Reading a nanobody interface on a Neobacillus DUF960 protein

The binder covers a surface of the target where an acidic helix, dotted with hydrophobic side chains, lies beside a strand and a loop containing proline. The target is a DUF960 domain-containing protein from Neobacillus, possibly just one domain of it, and the binder is a 118-residue nanobody. Every structure and outcome here is a computer model's view of the interface, and none is a laboratory measurement.

Target sequence: MFEKEKNRFVTRSVDSEVPIEIQVLIWDFIDELKEKRQSEMDYLQVFQLTIQDGVQVIINTQEEPLKEDCIKVTVPKNKMLSTRIWVMDDGNYSTMLFPSDY

Starting nanobody: QVQLVESGGGLVQAGGSLRLSCAASGSYFSSYDRGWYRQAPGKQRDFLAVINLFGEPEYADSVKGRFTISRDNAKNTAYLQMNSLKVEDTAVYYCAADRYTSTNTIYWGQGTQVTVSS

Here is the predicted structure of the unmutated complex.
């Protein structure tokens, strides 16, 4: 699930609106979560991006089993995001998308 | 877990240059701030430089203009280019990787010795 290689995609909307550095960050966070959660990794990973005290906060959640993890990263002010991003695995491919892309 | 290994330290004449490298193992370092610190005998560990995931550096005043931090995420490596070295730059140099988590953990390397002779 969520294989690194050629099986990772982003929607056109995500590619145009999310800085490439943040896209890479989310994929790296997925890789970390895969190692931590192993067989408990859910097919839908939710990332809530918020700005708290001038810092980019990214909160990951999944529903089954319920899990939450959080990172904080330094991002230039003009590139910080307040949005929700999904990463979904369909068995063959993983796609990074906005909920509105679904 | 995260493992950081410094290299490139050694003996150098005053006025000379060295390039330190900090190779990281672990698949998740592109989202970390990468930093350099140093500690002279009997002194506190001093901040030198940090570079964020976007490649934006910040420097301590004491090294600004002489030291340059950079990173290569494809090689999972951070660098410190040190020019115009002075005897007072003699110290053990440590690299660091930092990303705020719920536990707020900083990862440190073991250090590499830099000795500047007059």
């Amino acid at each position: 699930m969520f294989e690194k290689e050629k099986n990772r995609f982003v929607t056109r909307s995500v590619d145009s609106e999310v800085p490439i550095e943040i896209q890479v960050l989310i994929w790296d966070f997925i890789d970390e979560l895969k190692e931590k959660r192993q067989s408990e990794m859910d097919y839908l990973q939710v990332f809530q991006l918020t700005i708290q005290d001038g810092v980019q906060v990214i909160i990951n959640t999944q529903e089954e089993p319920l899990k939450e993890d959080c990172i904080k990263v330094t991002v230039p002010k003009n590139k910080m995001l307040s949005t929700r991003i999904w990463v979904m695995d369909d068995g063959n491919y993983s796609t990074m998308l906005f909920p509105s892309d679904y | 877990q995260v493992q950081l290994v410094e290299s490139g330290g050694g003996l150098v004449q005053a006025g000379g240059s060295l390039r330190l490298s900090c190779a990281a193992s672990g698949s998740y370092f592109s989202s970390y701030d990468r930093g350099w610190y140093r500690q002279a005998p009997g002194k506190q560990r001093d901040f030198l430089a940090v570079i964020n995931l976007f490649g934006e550096p910040e420097y301590a005043d004491s090294v600004k203009g002489r030291f340059t931090i950079s990173r290569d995420n494809a090689k999972n490596t951070a660098y410190l280019q040190m020019n115009s070295l002075k005897v007072e730059d003699t110290a053990v140099y440590y690299c660091a990787a930092d990303r705020y988590t719920s536990t707020n953990t900083i990862y440190w390397g073991q250090g590499t010795q830099v000795t500047v002779s007059s």

Numbering runs sequentially along each chain and follows no antibody scheme. Each round changes the nanobody and compares the result with the incumbent, the best design so far.

Round 1. Q: Does changing Phe54 to Leu, in CDR2, improve or worsen predicted binding? A: It worsens it greatly. Phe54 nestles among target Pro19, Glu21, Ile22, Val75, Pro76 and Lys79, whereas the Leu variant cannot be placed reliably on the target. This largely nonpolar site probably needs the broad, flat ring, and a smaller branched side chain is a poor substitute.

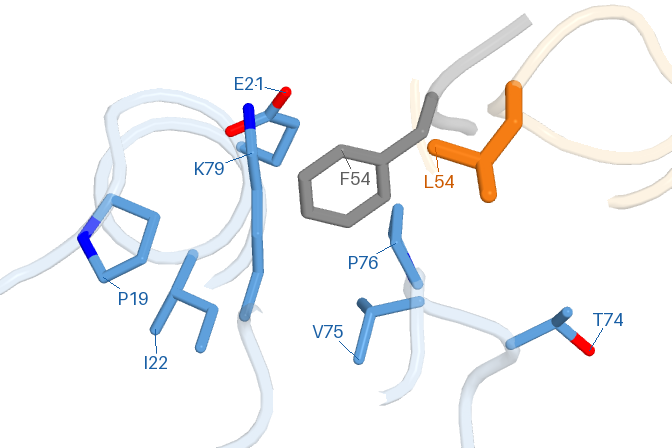
Phe54 to Leu near target Pro19, Glu21, Ile22, Val75, Pro76 and Lys79, with the old side chain gray, the new one orange and target residues blue. In every panel, a dashed line is a polar contact in that particular model; the description keeps to bonds found in a majority of the models.

Round 2. Q: Suppose Arg99, in CDR3, were changed to Ser. Would the model expect a poorer binder? A: Yes, a much poorer one. Arg99 forms a salt bridge with target Glu32 and lies against target Ile71 and Val73. With Ser, no dependable binding mode emerges, plausibly because it has neither the charge nor the reach to connect helix and strand.

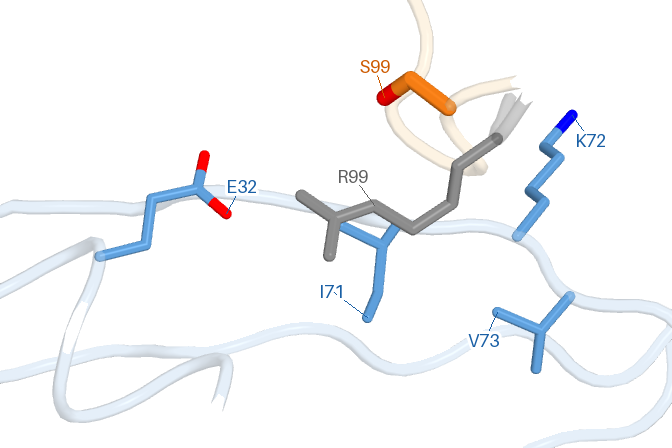
Arg99 to Ser, with the variant overlaid on the earlier design's pose, near target Glu32, Ile71, Lys72 and Val73.

Round 3. Q: Quick check on Leu53 to Trp, in CDR2: predicted gain, loss or wash? A: Loss. Leu53 only grazes target Glu21, Leu25, Thr74 and Val75. That might suggest space to fill, but the Trp variant's placement is uncertain. The large indole ring may simply not fit between the target's helix and loop.

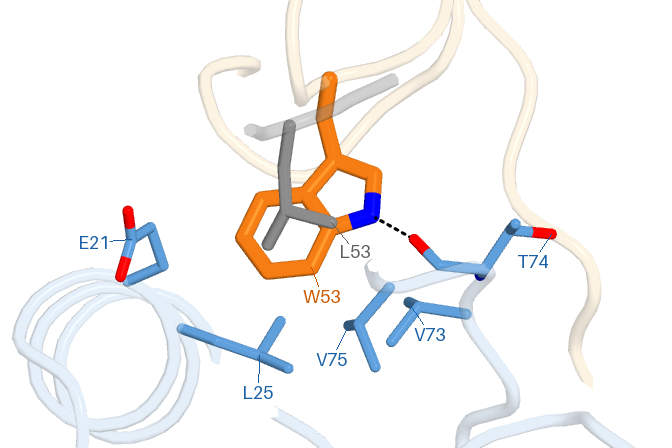
Leu53 to Trp near target Glu21, Leu25, Val73, Thr74 and Val75.

Round 4. Q: Is Phe29 to Ser, in CDR1, expected to improve or worsen binding? A: Improve it. The binder's Phe29 has no lasting contact with the target, and Ser merely brushes target Asp28. Nearby, Ser27 gains a backbone hydrogen bond to target Lys4, and Ser31 a hydrogen bond to target Asp28. Meanwhile Asp33 loses its hydrogen bond to target Thr74, Asn52 loses its contact with that residue, and Phe54 lets go of target Pro19. The benefit seems indirect, perhaps from CDR1 settling differently against the helix. Ser29 is carried forward.

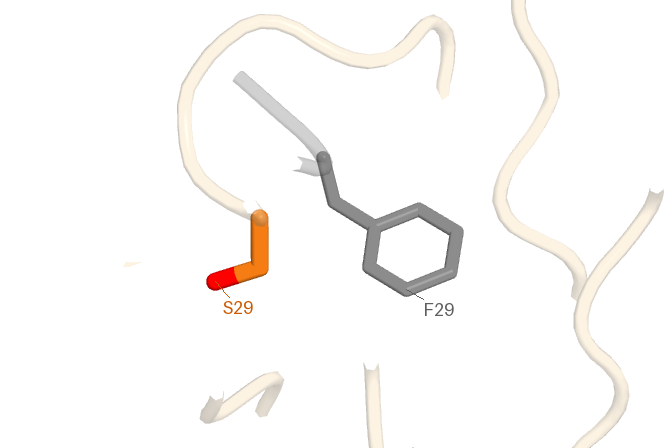
Phe29 to Ser, with no target residue close enough to be drawn.

Round 5. Q: Suppose Leu53 were changed to Arg. Would predicted binding suffer? A: Yes, severely. In the incumbent, Leu53 rests against target Glu21, so a positive charge looks attractive, yet the model finds no convincing arrangement with Arg. Together with the Trp result, this suggests the position prefers a compact nonpolar side chain, even beside an acid.

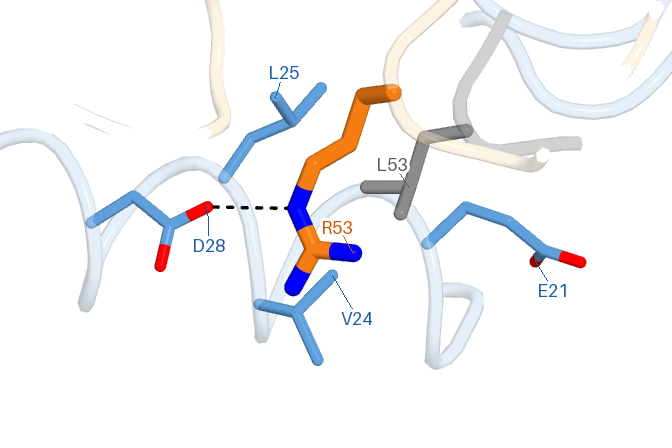
Leu53 to Arg near target Glu21, Val24, Leu25 and Asp28.

Round 6. Q: Glu56 to Phe, in CDR2: gain, loss or wash in the model? A: Loss. Glu56 touches target Pro76, while Phe spreads across target Thr74, Val75 and Pro76, and Phe54 picks up target Val73. However, Ser30 loses its backbone hydrogen bond to target Asp28, and Tyr100 stops leaning on target Lys72. Extra contact at the loop apparently comes at the expense of the fit elsewhere.

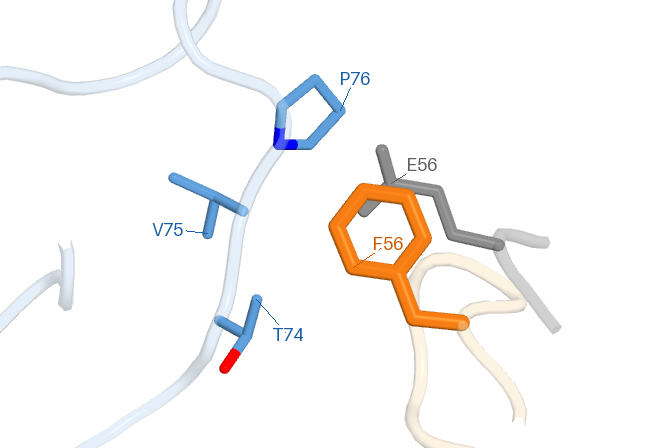
Glu56 to Phe near target Thr74, Val75 and Pro76.

Round 7. Q: Does Asp33 to Thr, in CDR1, improve or worsen modelled binding? A: It worsens it sharply. Asp33 makes only glancing contact with target Thr74, yet with Thr the complex can no longer be predicted with confidence. So light a contact does not explain the size of the loss. The carboxylate may matter, or branching near the backbone may disturb the nanobody locally.

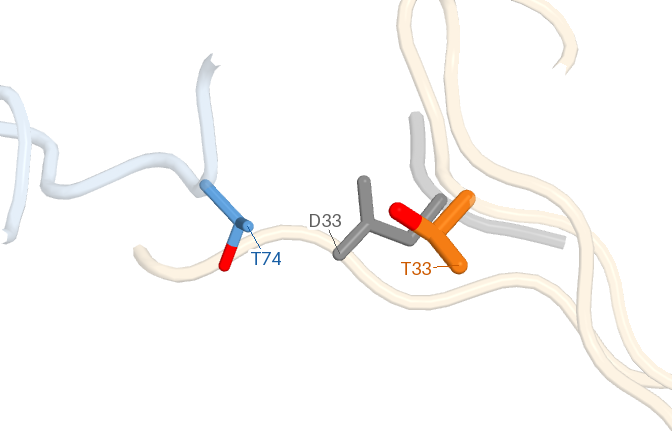
Asp33 to Thr near target Thr74.

Round 8. Q: Suppose Ser27, in CDR1, became Arg. Would the binder be expected to do worse? A: Yes, it would. The backbone hydrogen bond between Ser27 and target Lys4 disappears, and Arg only skims target Asp31, forming no salt bridge. Ser30 also loses its backbone hydrogen bond to target Asp28. The long side chain probably shifts CDR1 without finding a partner to make up for it.

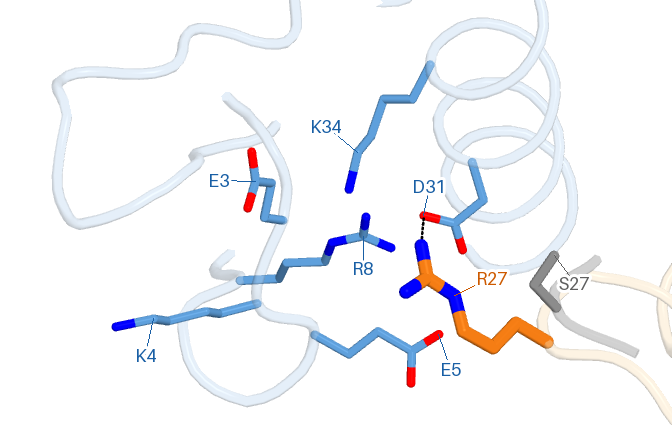
Ser27 to Arg near target Glu3, Lys4, Glu5, Arg8, Asp31 and Lys34.

Round 9. Q: What is the forecast for Tyr32 to Phe, in CDR1: gain, loss or wash? A: Gain. Tyr32 just brushes target Glu32, and Phe makes no persistent target contact, so the contacts do not explain the improvement. The change keeps the ring and removes only the hydroxyl, which appears dispensable. Phe32 joins the incumbent.

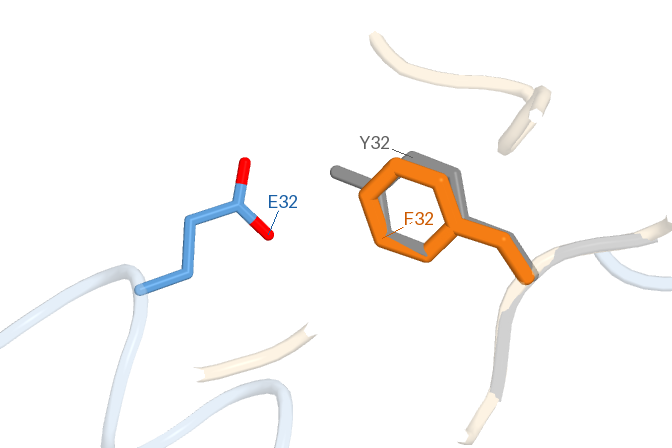
Binder Tyr32 to Phe near target Glu32.

Round 10. Q: Would Ser31 to His, in CDR1, improve or worsen predicted binding? A: Worsen it, by a wide margin. Ser31 sits against target Leu25 and Asp28 and hydrogen-bonds to that aspartate through both backbone and side chain. The His variant has no trustworthy placement. A small hydroxyl seems well matched to this close approach to the helix, where a ring would likely crowd it.

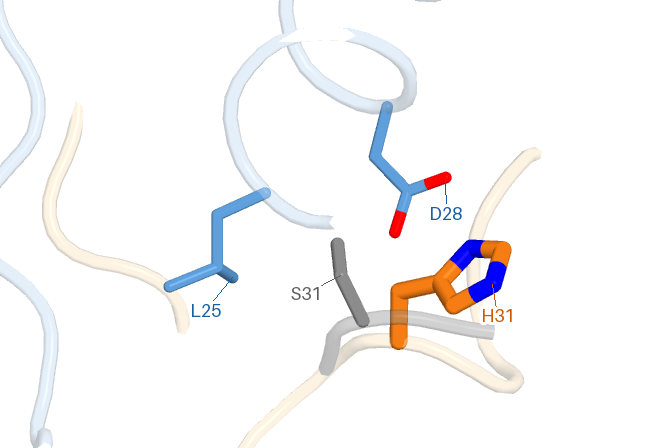
Ser31 to His near target Leu25 and Asp28.

Round 11. Q: Suppose Tyr28 to Phe and Ser31 to Gly, in CDR1, came together with Tyr100 to Phe, in CDR3. Would the prediction be for a poorer binder? A: Yes, a far poorer one. Tyr28 lies over target Asp28, Asp31 and Glu32, while its replacement leaves Asp31 and adds target Leu25, Phe29 and Ile71. Gly31 loses the hydrogen bonds to target Asp28 and only grazes target Leu25 and Val73. Phe100 touches target Val55 and Lys72 but lacks the backbone-to-backbone hydrogen bond with Lys72.

Elsewhere, Asp33 bonds to target Thr74, Leu53 meets target Leu25 and Phe54 regains target Pro19. Ser27 and Ser30 lose their backbone hydrogen bonds, and Thr101 leaves target Ile71. The design seems to trade polar anchors for nonpolar contact, though no single change can be blamed.

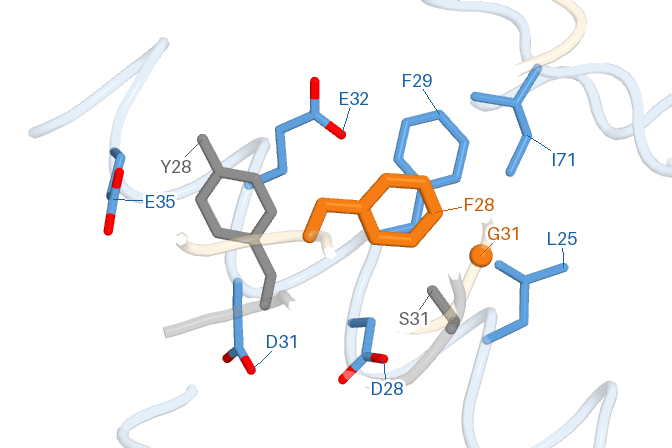
Tyr28 to Phe and Ser31 to Gly near target Leu25, Asp28, Phe29, Asp31, Glu32, Glu35 and Ile71.

Round 12. Q: Quick check on Tyr28 to Arg: predicted gain, loss or wash? A: A large loss. Like Tyr, Arg contacts target Asp31 and Glu32, and it adds a salt bridge with target Glu35, but it gives up target Asp28. Covering this stretch of helix with a broad ring appears to matter more than pairing with one of its charges.

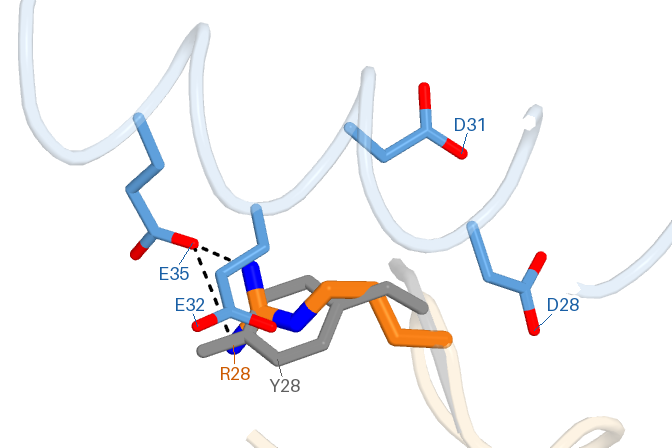
Tyr28 to Arg near target Asp28, Asp31, Glu32 and Glu35.

Round 13. Q: Does the model expect Tyr28 to His to improve or worsen binding? A: Worsen it, though less drastically than Arg. His keeps contact with target Asp28 and Glu32 but not Asp31. Its smaller polar ring plausibly does part of the job of Tyr without spanning the same surface.

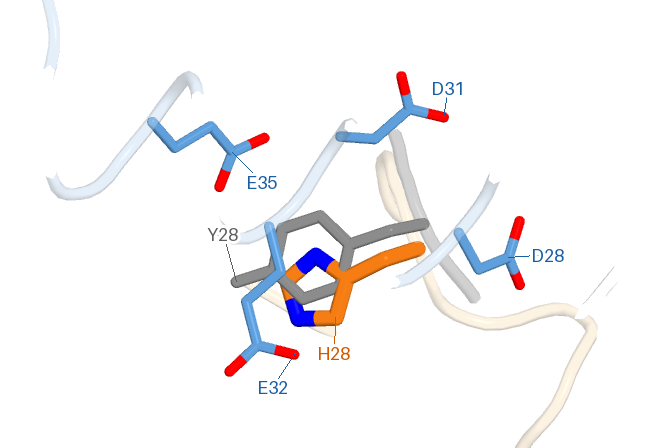
Tyr28 to His near target Asp28, Asp31, Glu32 and Glu35.

Round 14. Q: Suppose Ser30, in CDR1, were changed to Arg. Would this be a poorer binder in the model? A: No, a better one. Ser30 hydrogen-bonds to target Asp28 through backbone and side chain. Arg keeps the backbone bond, forms a salt bridge with the same aspartate, and lies against it and target Val24. The charge probably helps here because it reinforces an existing anchor, while the long stem adds nonpolar contact. Arg30 is kept.

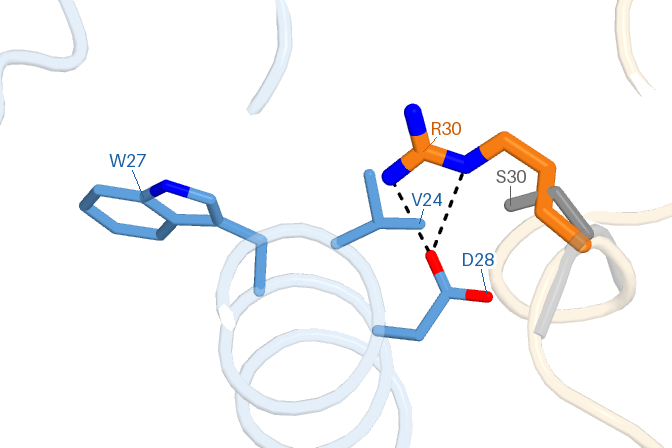
Ser30 to Arg near target Val24, Trp27 and Asp28.

Round 15. Q: Gly26 to Ile, in CDR1: is the expected result a gain, loss or wash? A: A heavy loss. Gly26 has only a faint contact with target Lys4, yet the Ile variant settles into no reliable position. That contact explains little. Glycine allows backbone angles that a branched residue resists, so the cause may lie in the shape of CDR1.

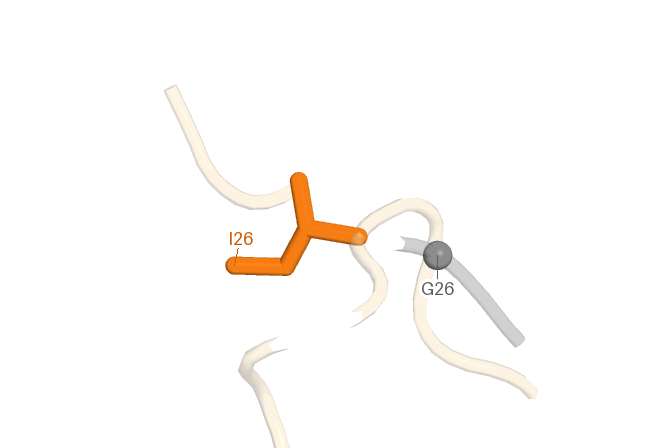
Gly26 to Ile, with no target residue near enough to be shown.

Round 16. Q: Does Phe54 to Gln improve or worsen predicted binding? A: It worsens it greatly. In the incumbent, Phe54 is surrounded by target Glu21, Ile22, Val75, Pro76 and Lys79. With Gln, the model cannot dock the nanobody confidently. Since both a polar and an aliphatic replacement fare badly, the ring's size and shape probably count as well as its hydrophobicity.

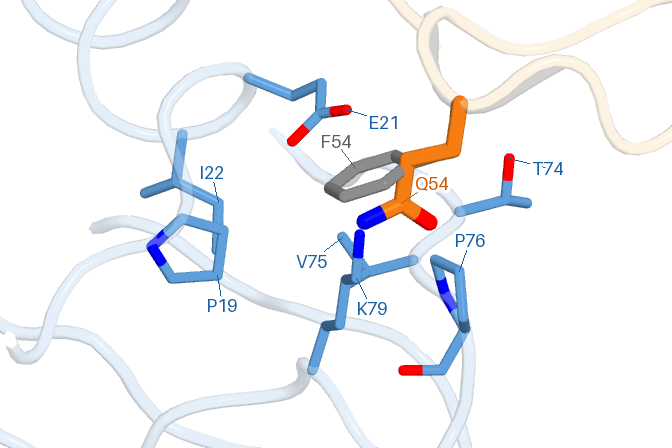
Phe54 to Gln, with the variant overlaid on the earlier design's pose, near target Pro19, Glu21, Ile22, Val75, Pro76 and Lys79.

Round 17. Q: Suppose Asp33 to Glu, Leu53 to Ile and Tyr100 to Val were all present, one in each CDR. Would predicted binding be poorer? A: No, better. Where Asp33 only grazes target Thr74, the longer Glu hydrogen-bonds to it. Ile53 rests against target Glu21 as Leu does. Val100 preserves the backbone-to-backbone hydrogen bond with target Lys72 and adds close contact with it, and Phe54 regains target Pro19. The set seems to refine the fit while keeping its anchors, but the credit cannot be divided. All three changes are carried forward.

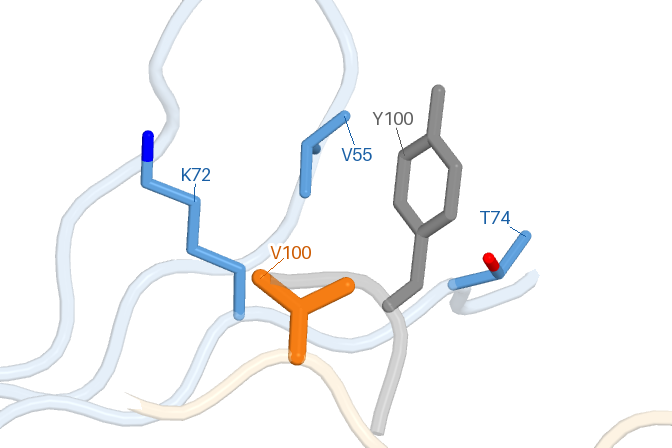
Tyr100 to Val near target Val55, Lys72 and Thr74.

Round 18. Q: Quick check on Tyr28 to Leu: predicted gain, loss or wash? A: A large loss. Tyr28 covers target Asp28, Asp31, Glu32 and Glu35, whereas Leu holds no stable contact. Ser29 gains a hydrogen bond to target Asp28, but Arg30 loses its salt bridge, backbone bond and close fit with that residue. The tyrosine therefore seems to help position its CDR1 neighbours too.

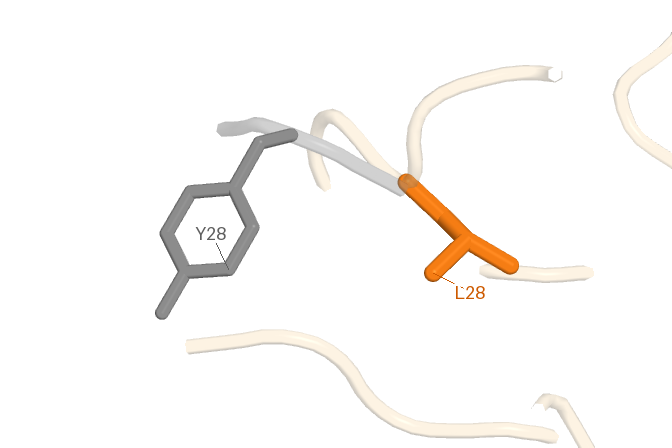
Tyr28 to Leu, with the old binder overlaid on the new pose and no target residue close enough to be drawn.

The best design overall comes from round 17. It carries Phe29 to Ser, Ser30 to Arg, Tyr32 to Phe, Asp33 to Glu, Leu53 to Ile and Tyr100 to Val. It is predicted to bind far better than the starting nanobody, and its interface is modelled with confidence.

Final nanobody: QVQLVESGGGLVQAGGSLRLSCAASGSYSRSFERGWYRQAPGKQRDFLAVINIFGEPEYADSVKGRFTISRDNAKNTAYLQMNSLKVEDTAVYYCAADRVTSTNTIYWGQGTQVTVSS

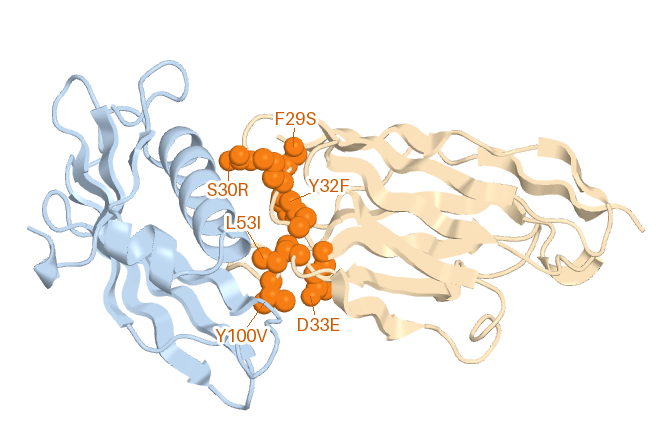
The whole final complex, with the target pale blue, the binder pale orange and the side chains that differ from the start as orange spheres.

So what does this target want from a binder? Along its acidic helix, the predictions favor Tyr at binder position 28, spread over target Asp28, Asp31, Glu32 and Glu35. They favor Arg30 and a small Ser31 gripping target Asp28, although Arg30 also sits near the like charge of target Arg8. Arg99 supplies the salt bridge to target Glu32.

Toward the target's loop and strand, the predictions favor the aromatic Phe54 among target Pro19, Ile22, Val75 and Pro76, with a compact aliphatic residue at binder position 53 and an acid at 33 facing target Thr74. At binder position 100, the backbone bond to target Lys72 appears to matter more than a ring. Gly26, Ser27, Ser29 and Phe32 are favored as well, possibly for how they shape CDR1.

The predictions argue against replacing Tyr28, Phe54 or Arg99, against bulk at binder positions 26, 31 and 53, and against Phe at 56. They also discourage adding Arg just because the surface is acidic: it helps at position 30 but hurts at 27, 28 and 53. In these models, a new contact tends to pay off when the existing hold on target Asp28 survives.